Nanobody design against a Paenibacillus tyrosine kinase

The chemical problem at this site is to cover a mixed surface of helices, strands and loops, where aliphatic side chains and backbone groups lie close to arginines and lysines. Burying nonpolar surface is generally favorable, while burying a polar group without a partner has a cost. The target is a non-specific protein-tyrosine kinase from Paenibacillus, possibly a single domain of it, and the binder is a 126-residue nanobody.

Target sequence: MDINPESAIAEAYRAIRTRIAFPADGKELKVIMITSTKKGEGKSSTAANVAISIAQTGKRVVLIDADLRRPALHQMFGVINHTGLANFLANLSVEPQEVVRSLHIENLAFIPSGLTPPNPAELLTMPRMDELLEYLKQAYDVIIVDTPPALSVSDAQIVAAKSDGVVVVVEYGKVNRSNAKKVSFYLNQVNAKLLGVVLNKVKRKGLHVYQ

Starting nanobody: QVQLVESGGGSVQAGGSLRLSCAASGNTSSILNMGWFRQAPGKEREGVAALSSFFGNTYYADSVKGRFTVSLDNAKNTVYLQMNSLKPEDTALYYCAASAIPTVDARLPENWVDYWGQGTQVTVSA

A model of the two together, with the target as the first chain:
């Protein structure tokens, strides 16, 4: 039996969107971090699609590229990555409004990563990051933050500590459960809430007869 | 340490209904994804239905969609499987399963299951 990968990922986007609209425990999910266990699991495209899906409901969404090491979102949106998050964090004279870009997608704004800094983790710890998030909370209903893979660098833990919940993207069939458990453990160390795992690139069983 | 105990199995005629229950006990706060698997004689165990307690959404195998409903009573730490319009091919040993790592779309991969019940037999006669 084959599972349509696009259908399964679309179910995941709908589940996240519904949970934001109807908080089961009464806690508002405003800052949602996206990460993965390793490189190549589709975290950035998942982050973009989650942000688009929420924006389509009429909520104001800002998507932040906090993968300062291997930024990918600006290419997906056709945005020049000259000034962004790293520039704001590193320079007190940069205002939050200067790094927010409008997209051709209604209700969706974007903050690109900007300059590739020599010390990404240190920048993400700075009070400027908290300042930006507080500004964005007043201007937007939902903040989606794309981060590097959680098992590769500490950046994800740093951002997770500032989030209301974390979504981990995992490639089905290539990553055993132990990597997801390791990420869950690291998130727990910073009191971050694992909302769930998105299983990307769903493994097909049976066969080449698909179609 | 979590224990899962299934109940509600039995024999019915085709077209009938059964409701399975799975009570969780122990350190249940660590369980975020629960579901049901089944194994017919001579076949591999397959996922039937699952539920994410956090997202509240459900997943169903194609063979049971529209006939089976999975639900959760958080106060009792009990997951249910309501099985309607039963067919002889639904005859199997039904297992409750749980995972500490939830999937967003509620699917519960077999290799991600942390805790298994002992199983309850469902027999559907023609």
């Amino acid at each position: 039996m084959d599972i349509n990968p696009e259908s399964a990922i679309a179910e995941a986007y709908r589940a996240i969107r519904t949970r934001i609209a109807f908080p089961a425990d009464g806690k508002e999910l405003k800052v949602i971090m996206i990460t993965s266990t390793k490189k190549g699991e589709g975290k950035s495209s998942t982050a973009a699609n989650v942000a688009i899906s929420i924006a389509q409901t009429g909520k104001r969404v800002v998507l932040i590229d906090a993968d300062l090491r291997r930024p990918a979102l600006h290419q997906m949106f056709g945005v020049i990555n000259h000034t962004g998050l790293a520039n704001f964090l590193a320079n007190l004279s940069v205002e939050p409004q200067e790094v927010v870009r409008s997209l051709h997608i209604e209700n969706l704004a974007f903050i690109p990563s900007g300059l590739t800094p020599p010390n990404p983790a240190e920048l993400l710890t700075m009070p400027r990051m908290d300042e930006l998030l507080e500004y964005l909370k007043q201007a937007y209903d939902v903040i989606i933050v794309d981060t590097p893979p959680a098992l590769s660098v500490s950046d994800a833990q740093i951002v997770a500590a500032k989030s209301d919940g974390v979504v981990v993207v995992v490639e089905y069939g290539k990553v055993n459960r132990s990597n997801a458990k390791k990420v869950s453990f690291y998130l727990n160390q910073v009191n971050a809430k694992l909302l769930g795992v998105v299983l990307n690139k769903v493994k097909r069983k049976g066969l080449h007869v698909y179609q | 340490q979590v224990q899962l105990v299934e109940s509600g199995g039995g024999s019915v005629q085709a077209g009938g209904s059964l409701r399975l229950s799975c009570a969780a006990s122990g350190n249940t706060s660590s369980i975020l994804n629960m579901g049901w698997f089944r194994q017919a004689p001579g076949k591999e165990r397959e996922g039937v239905a699952a539920l994410s307690s956090f997202f509240g959404n459900t997943y169903y195998a194609d063979s049971v969609k529209g006939r089976f409903t999975v639900s959760l009573d958080n106060a009792k730490n009990t997951v249910y499987l309501q099985m309607n319009s039963l067919k002889p091919e639904d005859t199997a040993l039904y297992y409750c399963a749980a995972s500490a790592i939830p999937t967003v779309d509620a699917r519960l991969p077999e290799n991600w299951v942390d805790y298994w019940g002992q199983g309850t037999q469902v027999t559907v006669s023609a």

All structures and binding outcomes here are computed predictions rather than experimental measurements. Numbering runs sequentially along each chain and follows no antibody scheme. Every replacement is in the nanobody, and each trial is built on and compared with the best design so far.

In the starting model, F54 and F55 of CDR2 lie against the target helix carrying A15 and R19. CDR3 runs along the target strand around V197 and also reaches the helix carrying R177 and K181.

Trial 1, L32D/S53T/T103I, ranks better than the start. Positions 32 in CDR1 and 53 in CDR2 have no steady contact with the target before or after. In CDR3, isoleucine keeps threonine's contact with target L199, and neighboring P102 gains contacts with target L194 and G196. A fully nonpolar side chain may suit the leucine better, but the effects of the three replacements cannot be separated. All three are carried forward.

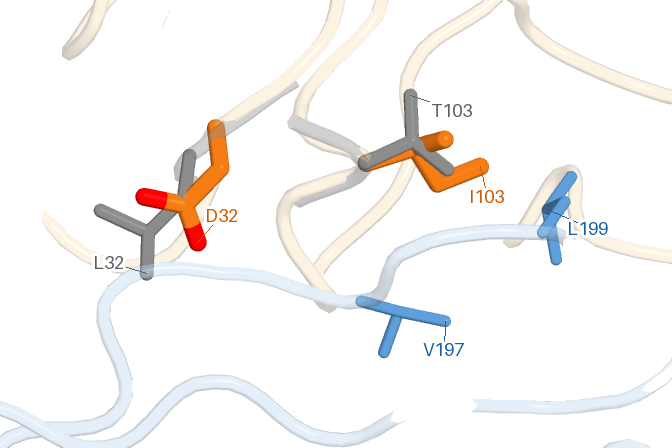
T103I and L32D with target V197 and L199, with old side chains in gray, new ones in orange and target residues in blue. These views use one predicted model apiece and draw its polar contacts as dashes; the text follows the consensus of the predictions, so the two can differ.

Trial 2, F54Y/I103K/D105G, is predicted to destabilize the complex severely. The nanobody shifts, and position 54 gives up target R19, K193 and L195 for Y13. K103 leaves target L199 and only grazes N49 and V202, while G105 trades target E11 and A12 for a backbone hydrogen bond to N49. The backbone bond from nanobody P102 to target V197 also goes. With so much rearranged, no single replacement can be blamed.

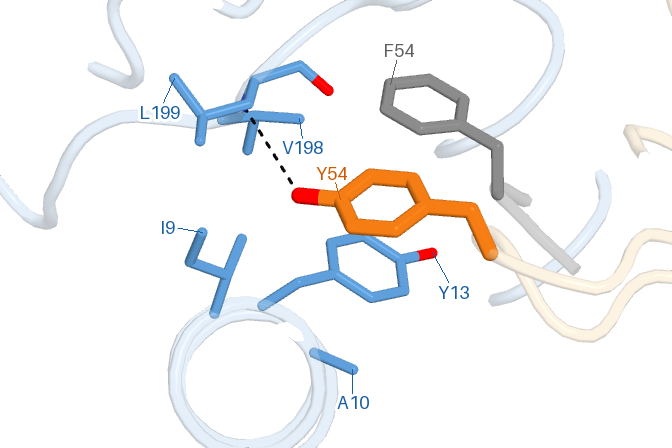
F54Y near target I9, A10, Y13, V198 and L199, with the old binder laid onto the new pose.

In trial 3, D114Y, the modelled interaction gets much weaker. D114 in CDR3 forms salt bridges with target R177 and K181, whereas the tyrosine variant cannot be placed reliably on the target. Lost charge is a likely cause, though this trial alone cannot exclude the bulk of the ring.

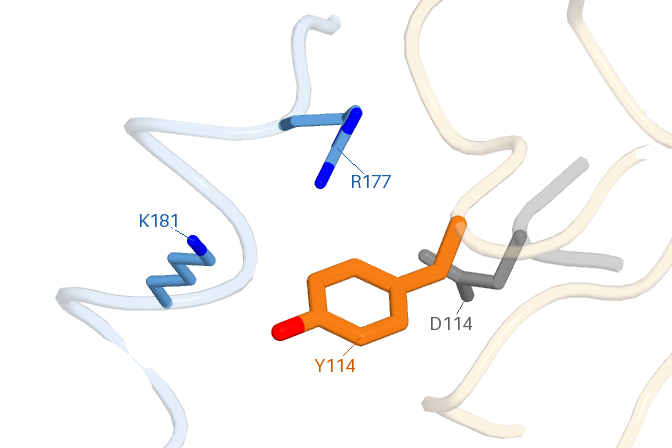
D114Y with target R177 and K181.

Trial 4, V104F, scores below the best design so far. V104 in CDR3 nestles among target A12, I16 and G196 to V198, and its backbone hydrogen-bonds to V197. Phenylalanine keeps all this and reaches further, to target A15, R19, V167 and L195. However, the pose moves, and nanobody F54 loses its backbone bond to R19 and its contacts with K193 and L195. The larger ring appears to gain its contacts at the expense of CDR2.

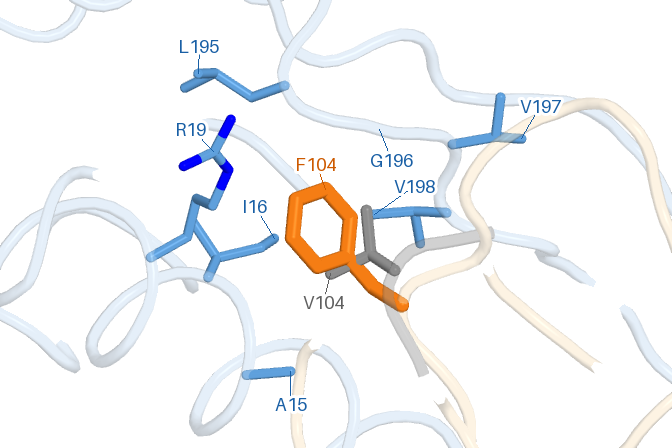
V104F among target A15, I16, R19 and L195 to V198.

Trial 5, F55V, is predicted to be helpful. The smaller CDR2 side chain keeps target A15 and R19, releases I16 and L195, and picks up T18. Nanobody F54 now reaches A15 and I16, which suggests that removing the adjacent ring lets it settle against the helix. The gain comes despite lost contacts from F54, P102 and V104 to target K193, L194 and I16, respectively. F55V joins the earlier three replacements in the best design so far.

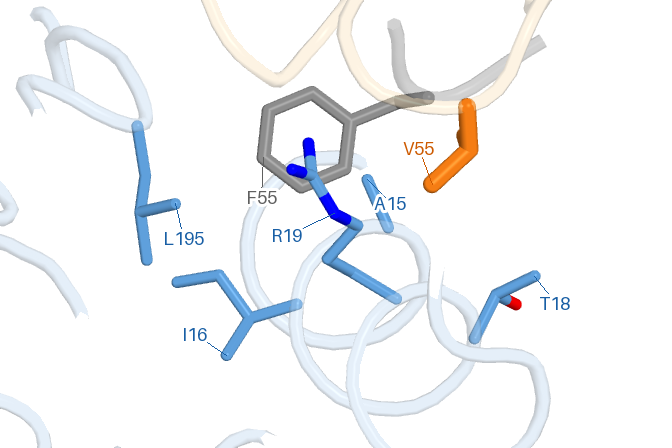
F55V with target A15, I16, T18, R19 and L195.

Trial 6, D114N, ranks far worse, and the variant has no dependable modelled position. Asparagine is nearly the size of aspartate but is neutral, so it cannot form the salt bridges to target R177 and K181. Taken with D114Y, this points to the negative charge as what matters here.

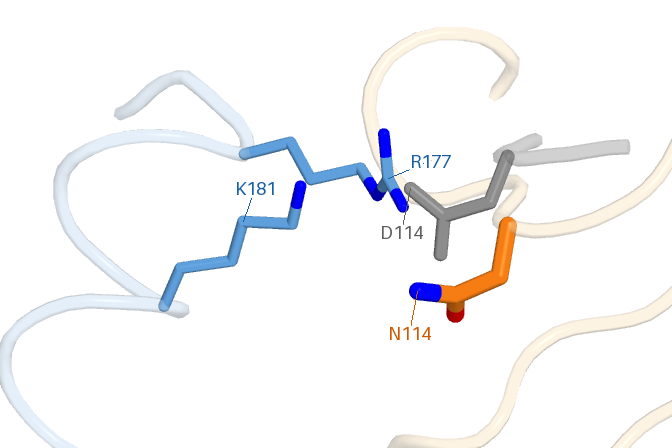
D114N with target R177 and K181.

Trial 7, I103Y, is predicted to be very harmful. Isoleucine rests against target L199, but with tyrosine the placement of the nanobody becomes uncertain, leaving no new contacts to explain the result. One possibility is that this stretch of CDR3 prefers a compact, beta-branched residue such as threonine or isoleucine.

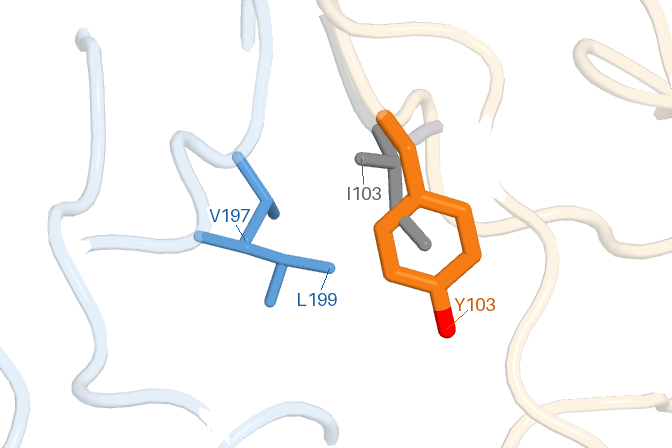
I103Y near target V197 and L199.

With R107K in trial 8, the modelled interaction weakens sharply, although the charge is unchanged. In the best design so far, R107 of CDR3 lies against target Y172 and L199 and hydrogen-bonds to the L199 backbone. Lysine does none of this and touches target I3 instead. Nanobody P102 and V104 regain target L194 and I16, but F54 loses A15 and I16, and D105 loses E11. The reach and flat hydrogen-bonding group of arginine probably matter more than charge alone.

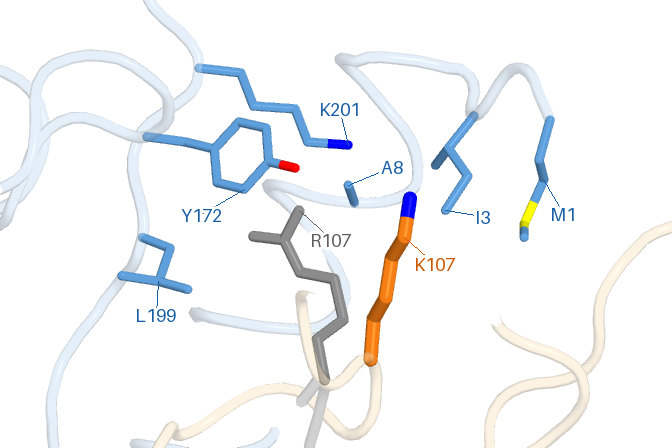
R107K with target M1, I3, A8, Y172, L199 and K201.

Trial 9, P102A, ranks worse. Alanine keeps the backbone hydrogen bond from CDR3 to target V197 but lacks proline's contact with G196. The pose shifts, and although nanobody V104 regains target I16, F54 loses A15, I16 and its bond to R19. Proline may both fill the space over the glycine and stiffen the loop in a way that keeps CDR2 seated.

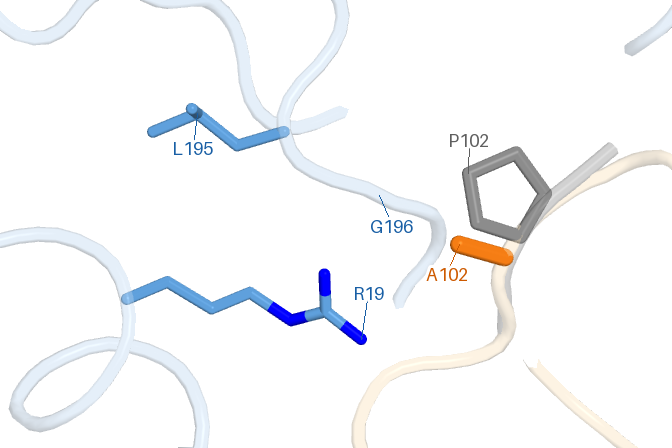
P102A with target R19, L195 and G196.

Trial 10, V55L/I101V/V113K, scores far below the best design so far and yields no trustworthy arrangement of the complex. Beforehand, V55 meets target A15, T18 and R19, while in CDR3, I101 touches target A180, K181 and V197, and V113 just brushes R177. Shortening I101 could leave a gap, and a lysine near R177 could be repelled, but neither effect is tested alone.

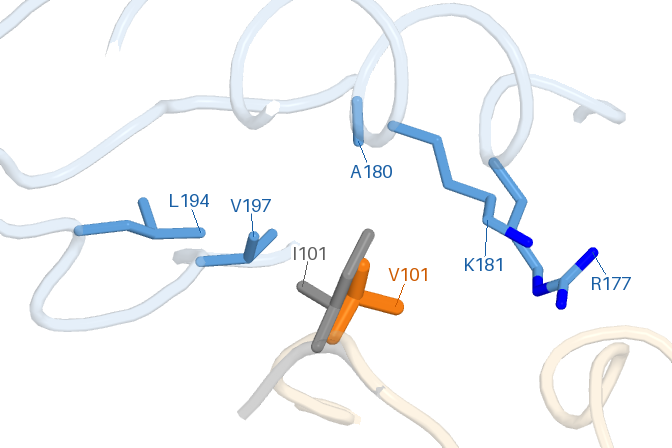
I101V near target R177, A180, K181, L194 and V197, with the variant laid onto the earlier design's pose.

Trial 11, N57P/I101K/V113I, also ranks far worse, with no reliable placement. N57 in CDR2 and V113 have only marginal contacts to lose, with target A15 and R177 respectively. I101K puts a positive charge into a nonpolar contact beside target K181, which makes it a plausible culprit, although proline could also distort CDR2.

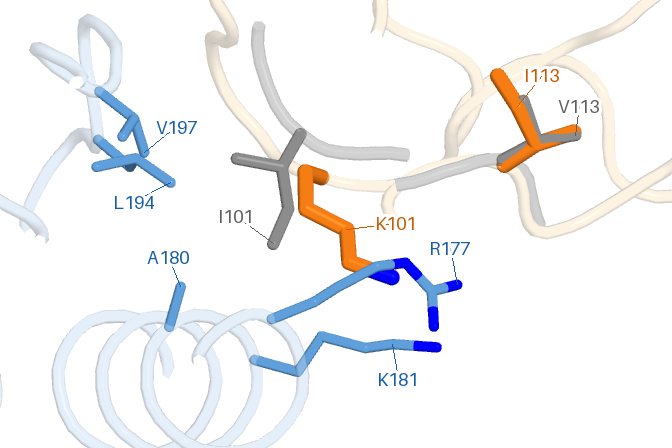
I101K and V113I near target R177, A180, K181, L194 and V197, with the variant laid onto the earlier design's pose.

Trial 12, P109L, is predicted to destabilize the complex greatly. P109 in CDR3 sits against target L199, which leucine hardly reaches in the shifted pose. Nanobody R107 loses both its contact and its hydrogen bond with L199, and D105 loses target A12. The proline probably shapes the loop that presents R107.

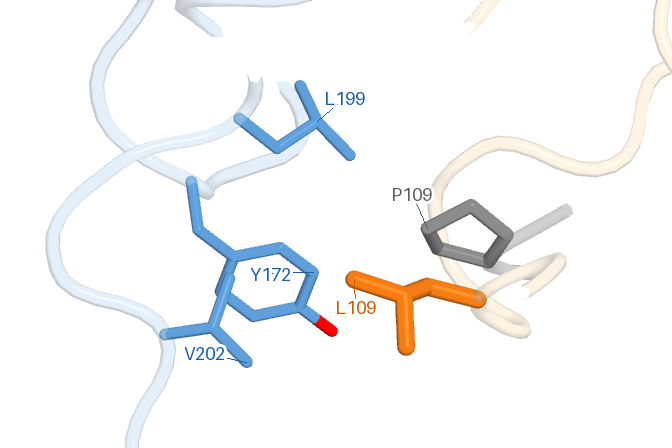
P109L with target Y172, L199 and V202.

Trial 13, V55F/V104P/R107E, makes the modelled interaction far weaker and leaves the binding position unresolved. V55F undoes the replacement from trial 5. Proline at 104 has no backbone NH, which could break the pairing with target V197, and glutamate at 107 cannot donate arginine's hydrogen bond to target L199. Any of these may contribute.

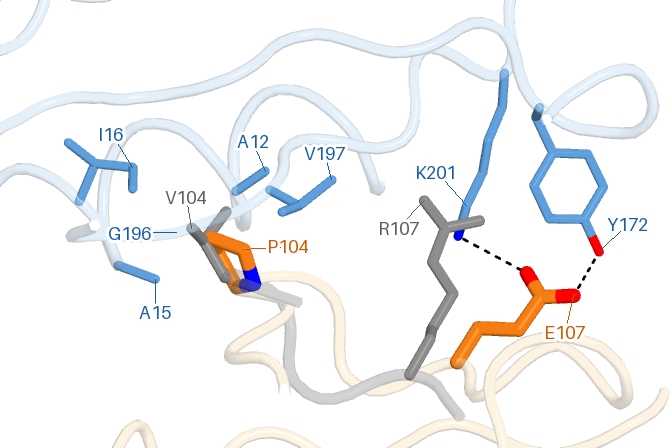
V104P and R107E with target A12, A15, I16, Y172, G196, V197 and K201.

Trial 14, F54L/V55A/P109I, is predicted to be harmful. In a shifted pose, L54 has no steady contact, whereas phenylalanine covers target A15, I16, R19, L195 and G196. A55 retains only R19. I109 keeps target L199 and adds Y172, and nanobody I101 and V104 gain contacts, but R107 loses its hydrogen bond and W112 loses target V197. The new CDR3 contacts apparently fail to offset these losses.

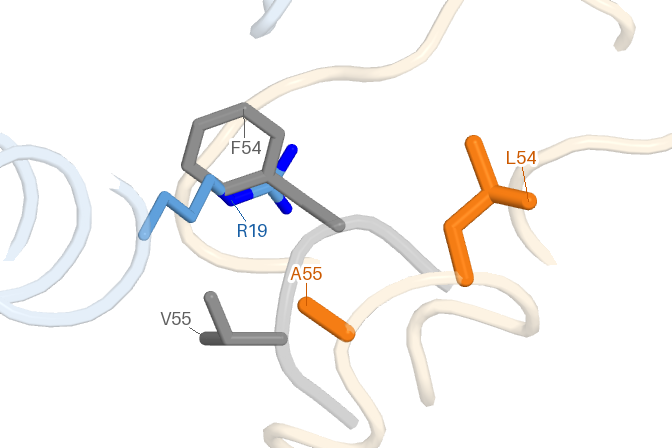
F54L and V55A near target R19, with the old binder laid onto the new pose.

Trial 15, F54M/V55N/P109R, scores far below the best design so far. The pose moves, and M54 and N55 merely skim target R19. R109 touches target Y172 and L199, and nanobody P102 and V104 gain contacts, yet R107 comes away from L199 and D105 from A12. The shares of CDR2 and CDR3 in the result are unclear, but every variant lacking P109 loses the R107 hydrogen bond.

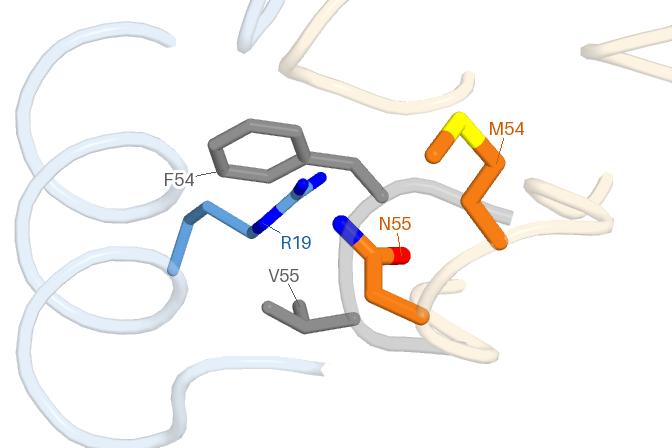
F54M and V55N near target R19, with the old binder laid onto the new pose.

The best design overall is that of trial 5, carrying L32D/S53T/F55V/T103I. It ranks far better than the start, and its interface is predicted with confidence.

Final nanobody: QVQLVESGGGSVQAGGSLRLSCAASGNTSSIDNMGWFRQAPGKEREGVAALSTFVGNTYYADSVKGRFTVSLDNAKNTVYLQMNSLKPEDTALYYCAASAIPIVDARLPENWVDYWGQGTQVTVSA

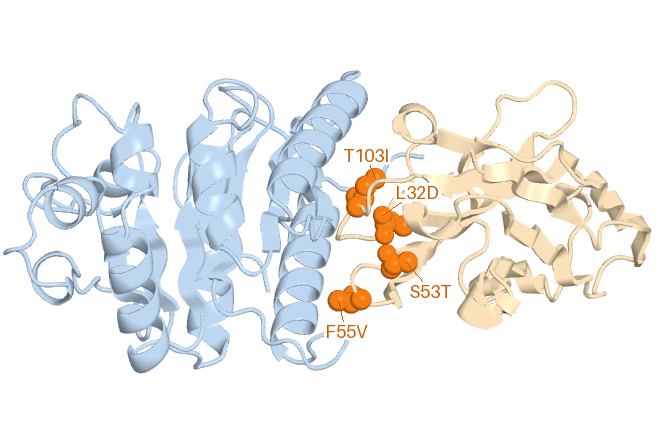
The whole final complex, with the target in pale blue, the nanobody in pale orange and side chains that differ from the start as orange spheres.

Against this target, the predictions favor a CDR3 that pairs its backbone with target V197 through P102 and V104, with compact nonpolar side chains at 103 and 104. They favor arginine at 107 for the target L199 backbone, proline at 109 to support it, and a negative charge at 114 facing target R177 and K181. I101 and W112 cover the nonpolar surface around target A180 and V197, though I101 is never replaced alone and W112 is untested. In CDR2, valine is preferred to phenylalanine at 55, apparently leaving room for F54, itself only replaced in combinations, to meet target A15, I16 and R19. The changes to avoid are aromatic rings at 103 or 104, lysine at 107, a neutral residue at 114 and loss of either P102 or P109. Extra contacts at one position are not predicted to help when they displace a neighboring part of the interface.